The chemical problem here was a surface of mixed character: acidic residues beside a greasy helical patch, with a basic residue at one edge and a proline-bearing loop at the other. A binder had to bury the greasy part while answering charges of both signs. The target was a response regulator from Spirosoma, and the binder was an antibody Fv. Everything said here about structure and binding came from computed predictions, not from measurements.

Target sequence: MKVPAGSQTIVYIDSDHDDHFLIGTLFNEIAPERPVRYFSSAEPALAYLRQSEQQPFIILCEVMLRGMSGLELRETIQADEQLVKRCIPFIFMSNPVTQHLIEKAFGLTVQGFFEKSASRQQQKQELELIFKYWQTSYHPNRT

Starting binder sequences: VH: QVQLVQSGAEVKKPGSSVKVSCKASGGNFRKFAISWVRQAPGQGLEWMGSIALRWDKINYAQKFQGRVTITADESTSTAYMELSSLRSEDTAVYYCARISHTYFEHWGQGTLVTVSS VL: DIQMTQSPSSVSASVGDRVTITCRASQGIYYQLNWYQQKPGKAPKLLIYAADELESGVPSRFSGSGSGTDFTLTISSLQPEDFATYYCQQMRSGITFGQGTKVEIK

The two are predicted to dock like this:
Amino acid sequence: MKVPAGSQTIVYIDSDHDDHFLIGTLFNEIAPERPVRYFSSAEPALAYLRQSEQQPFIILCEVMLRGMSGLELRETIQADEQLVKRCIPFIFMSNPVTQHLIEKAFGLTVQGFFEKSASRQQQKQELELIFKYWQTSYHPNRT
Amino acid sequence: QVQLVQSGAEVKKPGSSVKVSCKASGGNFRKFAISWVRQAPGQGLEWMGSIALRWDKINYAQKFQGRVTITADESTSTAYMELSSLRSEDTAVYYCARISHTYFEHWGQGTLVTVSS
Amino acid sequence: DIQMTQSPSSVSASVGDRVTITCRASQGIYYQLNWYQQKPGKAPKLLIYAADELESGVPSRFSGSGSGTDFTLTISSLQPEDFATYYCQQMRSGITFGQGTKVEIK
């Protein structure tokens, strides 16, 4: 059974436009069947999530963003009854990774926290693991 | 604030090579992806290849595979495109462009390369 | 490679006219399609990205639509500065441009 088209979208949130391109090339290699929505800040991403009938497959988000941070975005999602019900996997990808940031992120019940890698191969392997997990596991936006 | 400045026009003979430079200012060059795009007189835009500097990843258009070499020098914030075995149909304006987000955001001014006997 | 085919190759129009340019991809690219404007002797300039997102500073008379394989650029009321050549471009798999559409004064 094919996964519904609406649940296929990757949402990628990062103020660094060079990372949009670079990470995007990996999305195209790993998941060529998945459309990608790129956002440079949290507020347009929230508007998209609130208005879109489409169920994203996953949200990948940088911690440090212009304006509202990734942590504040996750906090806003958790406080929004309509967004919380959508049960979209939310995963941080960032490159400073500190124990404090990890603890704060998991206190907001994120589904993962990964470091952006300087190695293309390592970054690709991390994304493959993340996508394989969520493609395989049962979660509310599939069933 | 990112600017791309290219080397000057060149006149070349068939069979020779040309190397065009593209110096970047502003931004973080190490994070850049630089593409090369050419345009023959009266013709459309043609992508030649790109280098993603962060990962030292180079991709070439199939048409140019084997004739084009794209390199970069991080210490001078300069990307290079070398096209070998020049023919008259290689007469074109050659642009460098920085890929940002999902598009070419910054373009160099173009370098005219004329190949004539 | 994904082939991008634009139509028409040229259009002759007057100031105030509505101009429509189409672009077809040889395989699906979702909405990962850009439109550029190029004036003679100048580098291309981004107008629209992601099929329908207007770049900052681009006049609202420009709009884009489409997804999958079929895309449209529309200029709702042509202005003198809009006489130029327009290119679509995909970056889903490699990078390819359409062959261009020249918009000329009638």
């Amino acid at each position: 059974m094919k996964v519904p088209a609406g649940s296929q979208t990757i949402v990628y949130i990062d103020s660094d436009h060079d990372d949009h391109f670079l990470i995007g090339t990996l999305f195209n290699e790993i998941a060529p069947e998945r459309p990608v929505r790129y956002f440079s800040s949290a507020e347009p991403a929230l508007a998209y999530l609130r208005q879109s009938e489409q169920q994203p497959f996953i949200i990948l988000c940088e911690v440090m963003l212009r304006g509202m941070s990734g942590l504040e975005l996750r906090e806003t999602i958790q406080a929004d009854e309509q967004l919380v019900k959508r049960c979209i996997p939310f995963i941080f990808m960032s490159n400073p990774v500190t124990q404090h940031l990890i603890e704060k992120a998991f206190g907001l019940t994120v589904q993962g926290f990964f470091e952006k890698s300087a190695s293309r191969q390592q970054q690709k392997q991390e994304l493959e693991l993340i996508f394989k997990y969520w493609q395989t596991s049962y979660h509310p936006n599939r069933t | 604030q990112v600017q791309l400045v290219q080397s000057g026009a060149e006149v070349k003979k068939p069979g020779s090579s040309v190397k065009v430079s593209c110096k970047a200012s502003g931004g973080n060059f190490r994070k850049f992806a630089i593409s090369w795009v050419r345009q023959a007189p009266g013709q459309g835009l043609e992508w030649m290849g790109s280098i993603a500097l962060r990962w030292d990843k180079i991709n070439y258009a199939q048409k140019f595979q084997g004739r084009v070499t794209i390199t970069a020098d991080e210490s001078t914030s300069t990307a290079y495109m070398e096209l070998s075995s020049l023919r008259s149909e290689d007469t074109a304006v050659y642009y460098c462009a920085r890929i940002s987000h999902t598009y070419f955001e910054h373009w160099g001014q173009g370098t005219l390369v004329t190949v004539s006997s | 490679d994904i082939q991008m085919t634009q139509s028409p190759s040229s259009v002759s129009a007057s100031v105030g006219d509505r101009v429509t340019i189409t672009c077809r991809a040889s395989q699906g690219i979702y909405y990962q399609l850009n439109w550029y404007q190029q004036k003679p002797g100048k580098a291309p300039k981004l107008l629209i990205y992601a099929a329908d997102e207007l770049e900052s500073g681009v006049p609202s008379r420009f709009s884009g639509s489409g997804s999958g394989t079929d895309f449209t650029l529309t200029i709702s009321s042509l202005q003198p500065e809009d006489f130029a050549t327009y290119y679509c471009q995909q970056m889903r798999s490699g990078i390819t441009f359409g062959q261009g559409t020249k918009v000329e004064i009638k």

Residues were numbered sequentially along each chain. On the target, D16, D18 and D19 supplied the acid, F21, L22 and L26 the greasy patch, and R120 the basic edge. N28 and the loop from P32 to P35 lay towards the light-chain, with R37 and Y38 nearby. Each mutant was built on the running best, meaning the best design so far, which at first was the starting design.

## Mutant 1: heavy-chain T102I + Y103H, light-chain Y31F

Heavy-chain T102 rested against target Y38, heavy-chain Y103 made only slight contact with target H17, and light-chain Y31 lay on target R37. The predicted effect of the three mutations on target engagement was about nil, so the running best stayed. I102 and F31 kept their predecessors' contacts, while H103 had no steady one. Light-chain R92 gained a side-chain H-bond to the backbone of target A31. Y31's hydroxyl had made no H-bond to the target, which probably explains why F31 was tolerated.

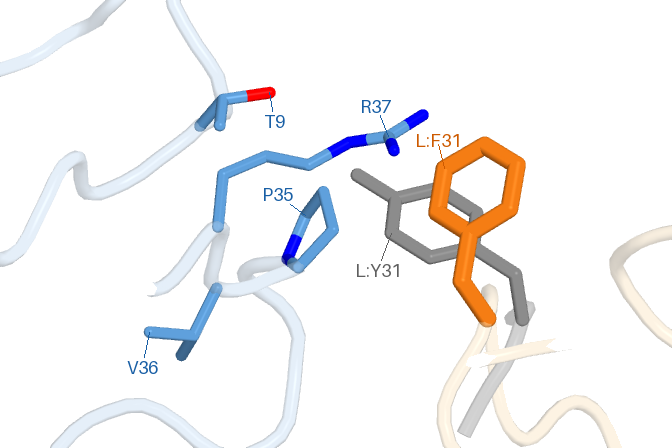
Light-chain Y31F near target P35, V36 and R37, with the old side chain in gray, the new one in orange and target residues in blue. Only one of the repeated predictions is pictured each time, with dashes for its possible hydrogen bonds; the text counts only contacts that most of the models share.

## Mutant 2: heavy-chain F32L + R98Y, light-chain Y30K

Heavy-chain F32 lightly touched target D18, and heavy-chain R98 formed a salt bridge with that same aspartate. Light-chain Y30 lay against target E33, R34 and P35, and its side chain H-bonded to the backbone of E33. In this mutant, recognition of the target was predicted to be far poorer than in the running best, which was kept. The model gave no reliable placement for the new side chains. Losing the positive charge opposite D18 probably hurt, but the mutations were not separated.

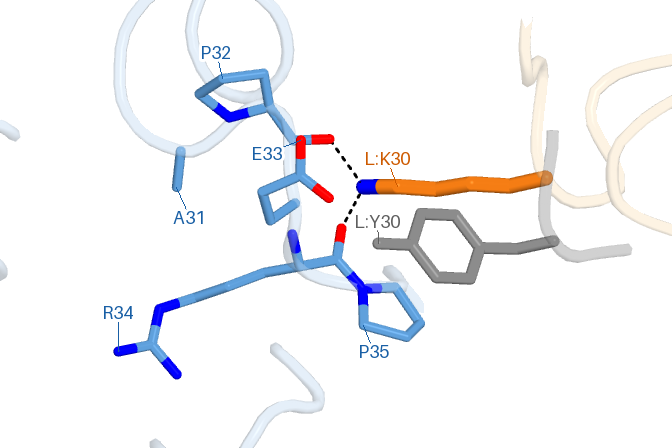
Light-chain Y30K near target E33, R34 and P35.

## Mutant 3: light-chain Y30L

The same tyrosine was changed again, this time alone and to leucine. With Y30L, the overall complex was predicted to be more tightly bound, and the mutant became the running best. Oddly, L30 only grazed target P32, E33, R34 and P35, and the tyrosine's H-bond was gone. Light-chain Q32 gained an H-bond to target N28, which may have helped, though the contacts at position 30 itself do not explain the gain.

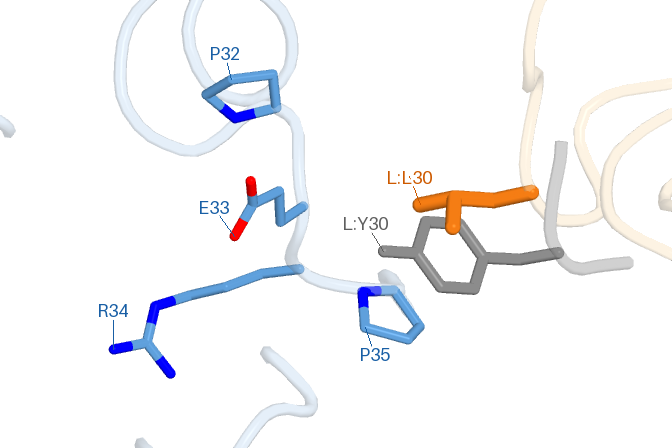
Light-chain Y30L near target P32, E33, R34 and P35.

## Mutant 4: heavy-chain S100R + E105L, light-chain R92S

Heavy-chain S100 brushed target H17 and D18, and heavy-chain E105 had no steady contact. Light-chain R92 did more: its backbone and side chain both H-bonded to target N28, and its side chain also H-bonded to the backbone of P32 and lay against that proline. Together the mutations were expected to weaken the complex, and the running best stood. R100 settled against H17, but S92 kept only the backbone H-bond to N28, and heavy-chain K31 lost its salt bridge with target D19. Serine's short side chain probably could not replace arginine's contacts.

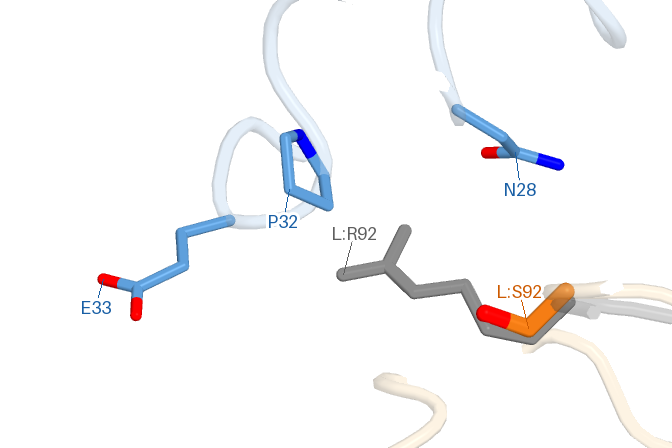
Light-chain R92S near target N28, P32 and E33.

## Mutant 5: heavy-chain H101S

Heavy-chain H101 paired backbone to backbone with target H17 and F21. Its side chain lay against H17 and Y38 and H-bonded to H20. The predicted effect of H101S on target engagement was a plain reduction, so the running best was unchanged. S101 kept the backbone pairing with H17 and the H-bond to H20, but lost the pairing with F21 and the contact with Y38. Serine, small and without a ring, probably covered too little of the surface.

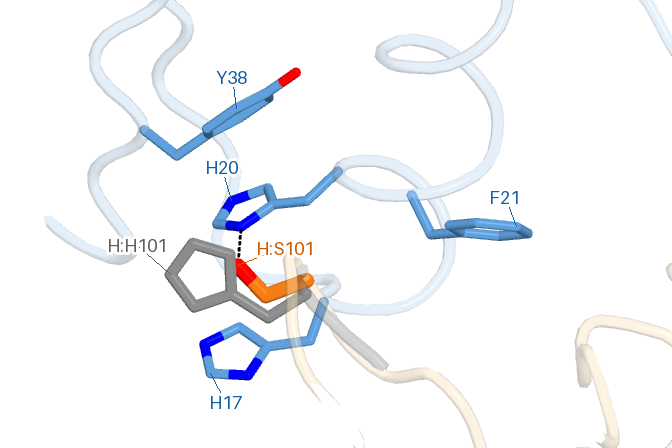
Heavy-chain H101S near target H17, H20, F21 and Y38.

## Mutant 6: heavy-chain K31N + I99F, light-chain R92N

Heavy-chain K31 formed salt bridges with target D16 and D19 and lay along D18. Heavy-chain I99 sat on target F21, and light-chain R92 held N28 and P32 as before. In this mutant, recognition of the target was predicted to be much poorer than in the running best, which was retained. No new side chain could be placed reliably. Asparagine carries no charge to answer the aspartates, a likely part of the loss, though any of the three mutations could have contributed.

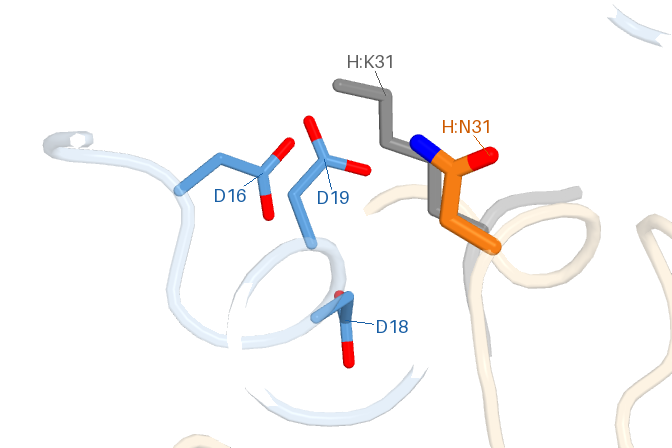
Heavy-chain K31N near target D16, D18 and D19.

## Mutant 7: heavy-chain R98L + H101A, light-chain R92E

These mutations replaced the salt bridge to target D18, the histidine beside target H17, H20 and Y38, and the arginine at target N28 and P32. With all three, the overall complex was predicted to be far more loosely bound, and the running best was kept. The new contacts could not be read with confidence. Leucine could not supply R98's positive charge, a plausible contributor, but the blame cannot be divided.

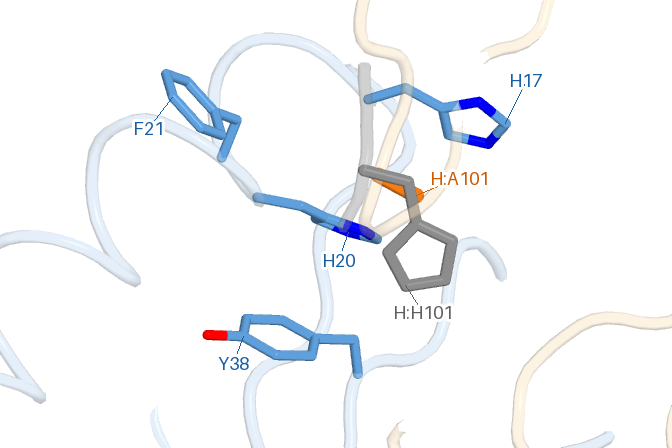
Heavy-chain H101A near target H17, H20, F21 and Y38.

## Mutant 8: heavy-chain W55Q + H101M, light-chain Q32D

Heavy-chain W55 covered target L22, I23, L26, R120 and Q123. H101 played the part already described, and light-chain Q32 H-bonded to target N28. Together the mutations were expected to weaken the complex severely, so the running best stayed. Q55 reached only L22 and R120, M101 lost its pairing with F21, and D32 had no steady contact. New contacts elsewhere, including an H-bond from heavy-chain E105 to H17, did not compensate. Replacing a broad aromatic with a smaller polar side chain over greasy residues was probably costly.

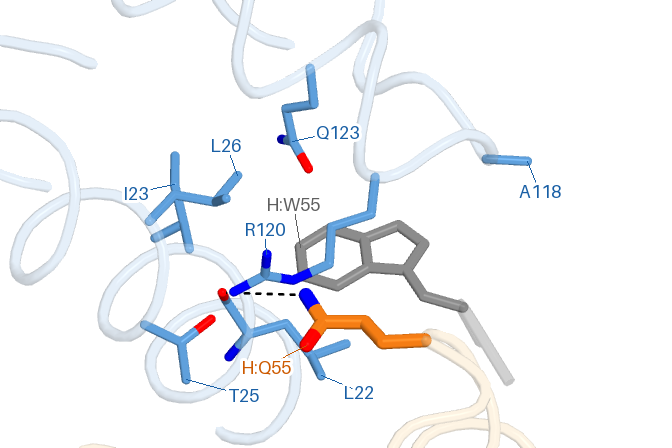
Heavy-chain W55Q near target L22, L26, A118 and R120.

## Mutant 9: heavy-chain R54L + K57E, light-chain R92K

Heavy-chain R54 bridged to target D19 and touched L22. Heavy-chain K57 lay against target R120, a residue of like charge, and light-chain R92 held N28 and P32. The predicted effect on target engagement was an improvement, and this mutant became the running best. L54 touched L22 and A118, and E57 formed a salt bridge with R120, despite sitting near the like-charged target E29. K92 lost the side-chain H-bond to N28 but kept its other contacts. The charge reversal at position 57 probably helped, though it was not tested alone.

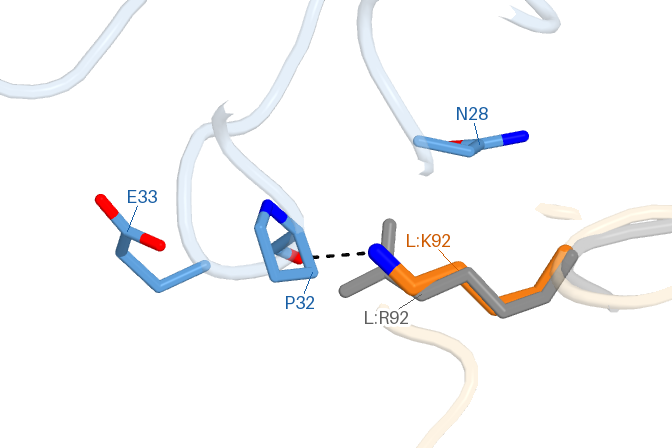
Light-chain R92K near target N28, P32 and E33.

## Mutant 10: heavy-chain S100A

Heavy-chain S100 still only skimmed target H17 and D18. In the S100A mutant, recognition of the target was predicted to be about equal to that of the running best, which was not replaced. A100 sat more firmly on H17, and heavy-chain E105 gained an H-bond to H17, while H101 lost its H-bond to H20. These changes may simply have offset one another.

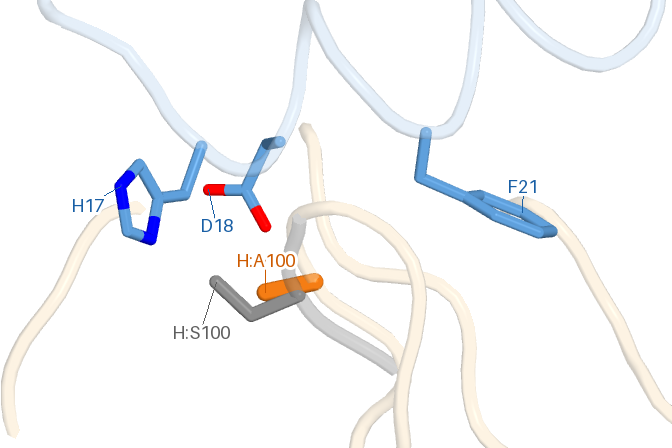
Heavy-chain S100A near target H17, D18 and F21.

## Mutant 11: heavy-chain S100A + E105S, light-chain Q32N

S100A returned with two companions. Heavy-chain E105 had touched target H17 only lightly, and light-chain Q32 H-bonded to target N28. With these mutations, the overall complex was predicted to be about as tightly bound, and the running best stayed. A100 again rested on H17, while S105 and N32 had no steady contact. Light-chain K92 gained a side-chain H-bond to N28, which may have made up for the one lost at position 32. H101 lost its H-bond to H20 and its pairing with F21.

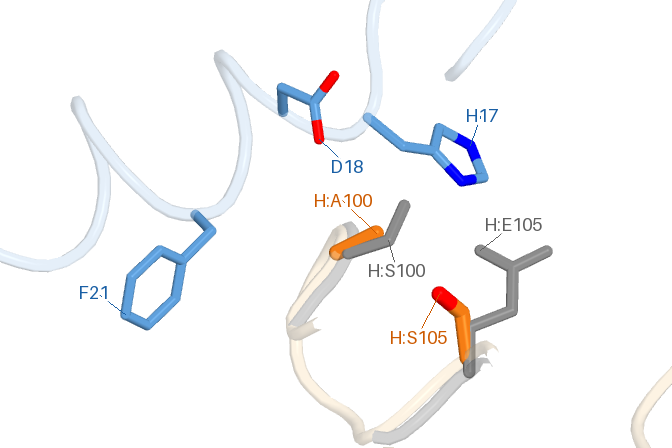
Heavy-chain S100A + E105S near target H17, D18 and F21.

## Mutant 12: light-chain L30D + Y31W + Q32S

Light-chain L30 grazed the target's P32 to P35 loop. Y31 lay against target P35 and V36, with a side-chain H-bond to the backbone of V36, and Q32 H-bonded to N28. This trio was expected to weaken the complex greatly, so the running best was kept. D30 touched P35, W31 touched P35 and R37, and S32 touched nothing steadily. Light-chain M91 also came away from F21. These modest shifts do not fully explain so large a predicted drop.

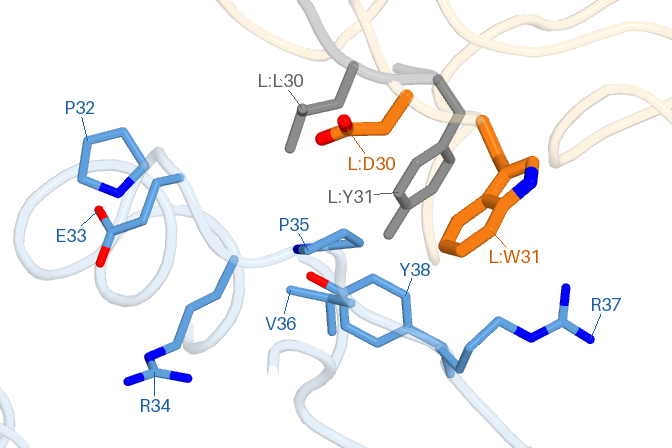
Light-chain L30D + Y31W near target P32, E33, R34, P35, V36 and R37.

## Mutant 13: heavy-chain R30L + K31M + W55F

Heavy-chain R30 made slight contact with target A118, and K31 bridged to D16 and D19. W55 covered the patch from L22 to R120, with a side-chain H-bond to the backbone of S117. The predicted effect on target engagement was a large reduction, and the running best stood. No dependable contacts could be read for the replacements. Methionine's lack of charge beside the aspartates probably mattered, but W55F may have mattered too.

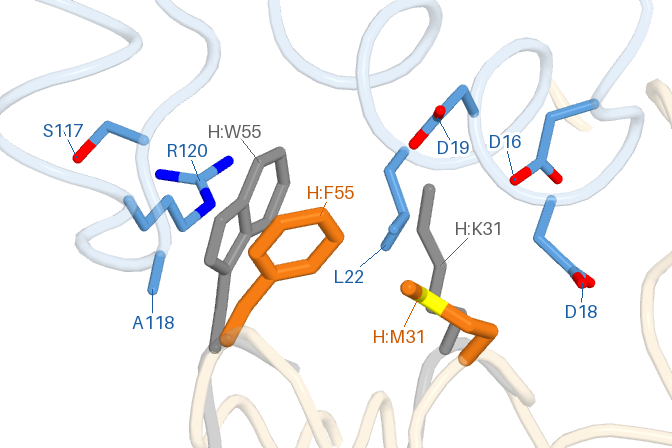
Heavy-chain K31M + W55F, laid onto the earlier design's pose, near target D16, D19, L22, A118 and R120.

## Mutant 14: heavy-chain A52I + S100A, light-chain Y31E

Heavy-chain A52 just met target L22, S100 skimmed H17 and D18, and light-chain Y31 held P35 and V36. In this mutant, recognition of the target was predicted to be improved over the running best, which it replaced. I52 lay on F21, A100 on H17, and E31 only grazed P35. Light-chain E53 gained a salt bridge with target R37. The larger greasy side chain at position 52 probably suited F21. S100A alone had been neutral, but A52I and Y31E were not separated.

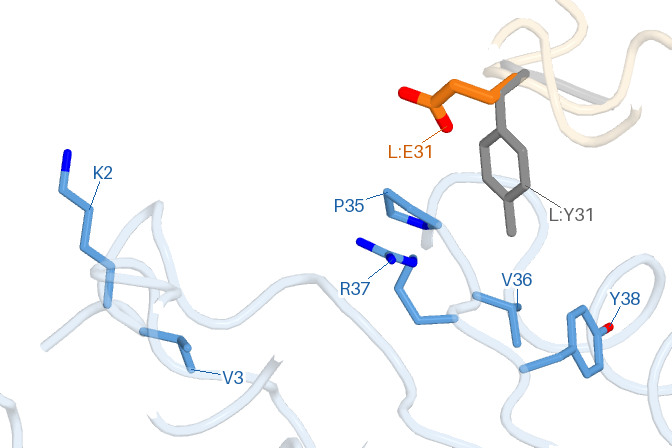
Light-chain Y31E near target P35, V36, R37 and Y38.

## The overall best

The last mutant was the overall best, and it was predicted to be far better than the starting design.

Final binder sequences: VH: QVQLVQSGAEVKKPGSSVKVSCKASGGNFRKFAISWVRQAPGQGLEWMGSIILLWDEINYAQKFQGRVTITADESTSTAYMELSSLRSEDTAVYYCARIAHTYFEHWGQGTLVTVSS VL: DIQMTQSPSSVSASVGDRVTITCRASQGILEQLNWYQQKPGKAPKLLIYAADELESGVPSRFSGSGSGTDFTLTISSLQPEDFATYYCQQMKSGITFGQGTKVEIK

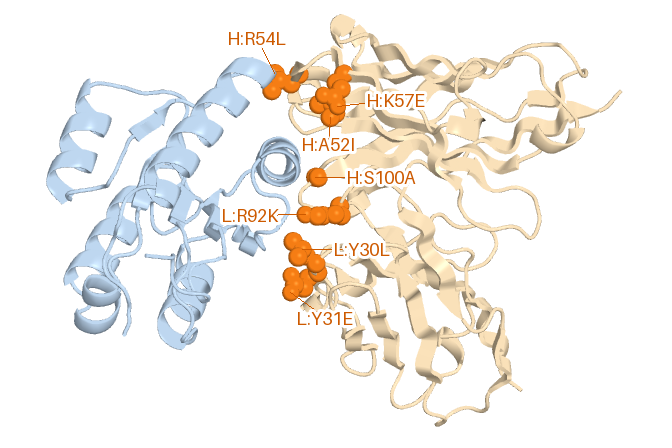
The whole final complex, with the target in pale blue, the binder in pale orange and the side chains that differ from the start as orange spheres.

## What this target wants from a binder

The predictions favored a greasy center flanked by matched charges. Heavy-chain W55 covered target L22 and L26, and both mutants that replaced it fell far behind, though always with other changes. Greasy side chains at heavy-chain 33, 52 and 99 suited target F21.

Positive charge at heavy-chain 31 and 98 faced the target's aspartates, and every mutant lacking either one was predicted to be much worse, again in combinations. Near target R120, an acid at heavy-chain 57 looked better than a lysine, with the same caution.

Heavy-chain H101 was best left alone: serine by itself was worse, and alanine and methionine appeared only in failing combinations. At light-chain 92, a long basic side chain was favored for N28 and P32, since serine, asparagine and glutamate all came with losses. Leucine at light-chain 30 beat tyrosine in a direct test.

Heavy-chain 100 accepted alanine, and light-chain 31 accepted phenylalanine and glutamate. Above all, the predictions advised against removing the central tryptophan or the positive charges facing the aspartates.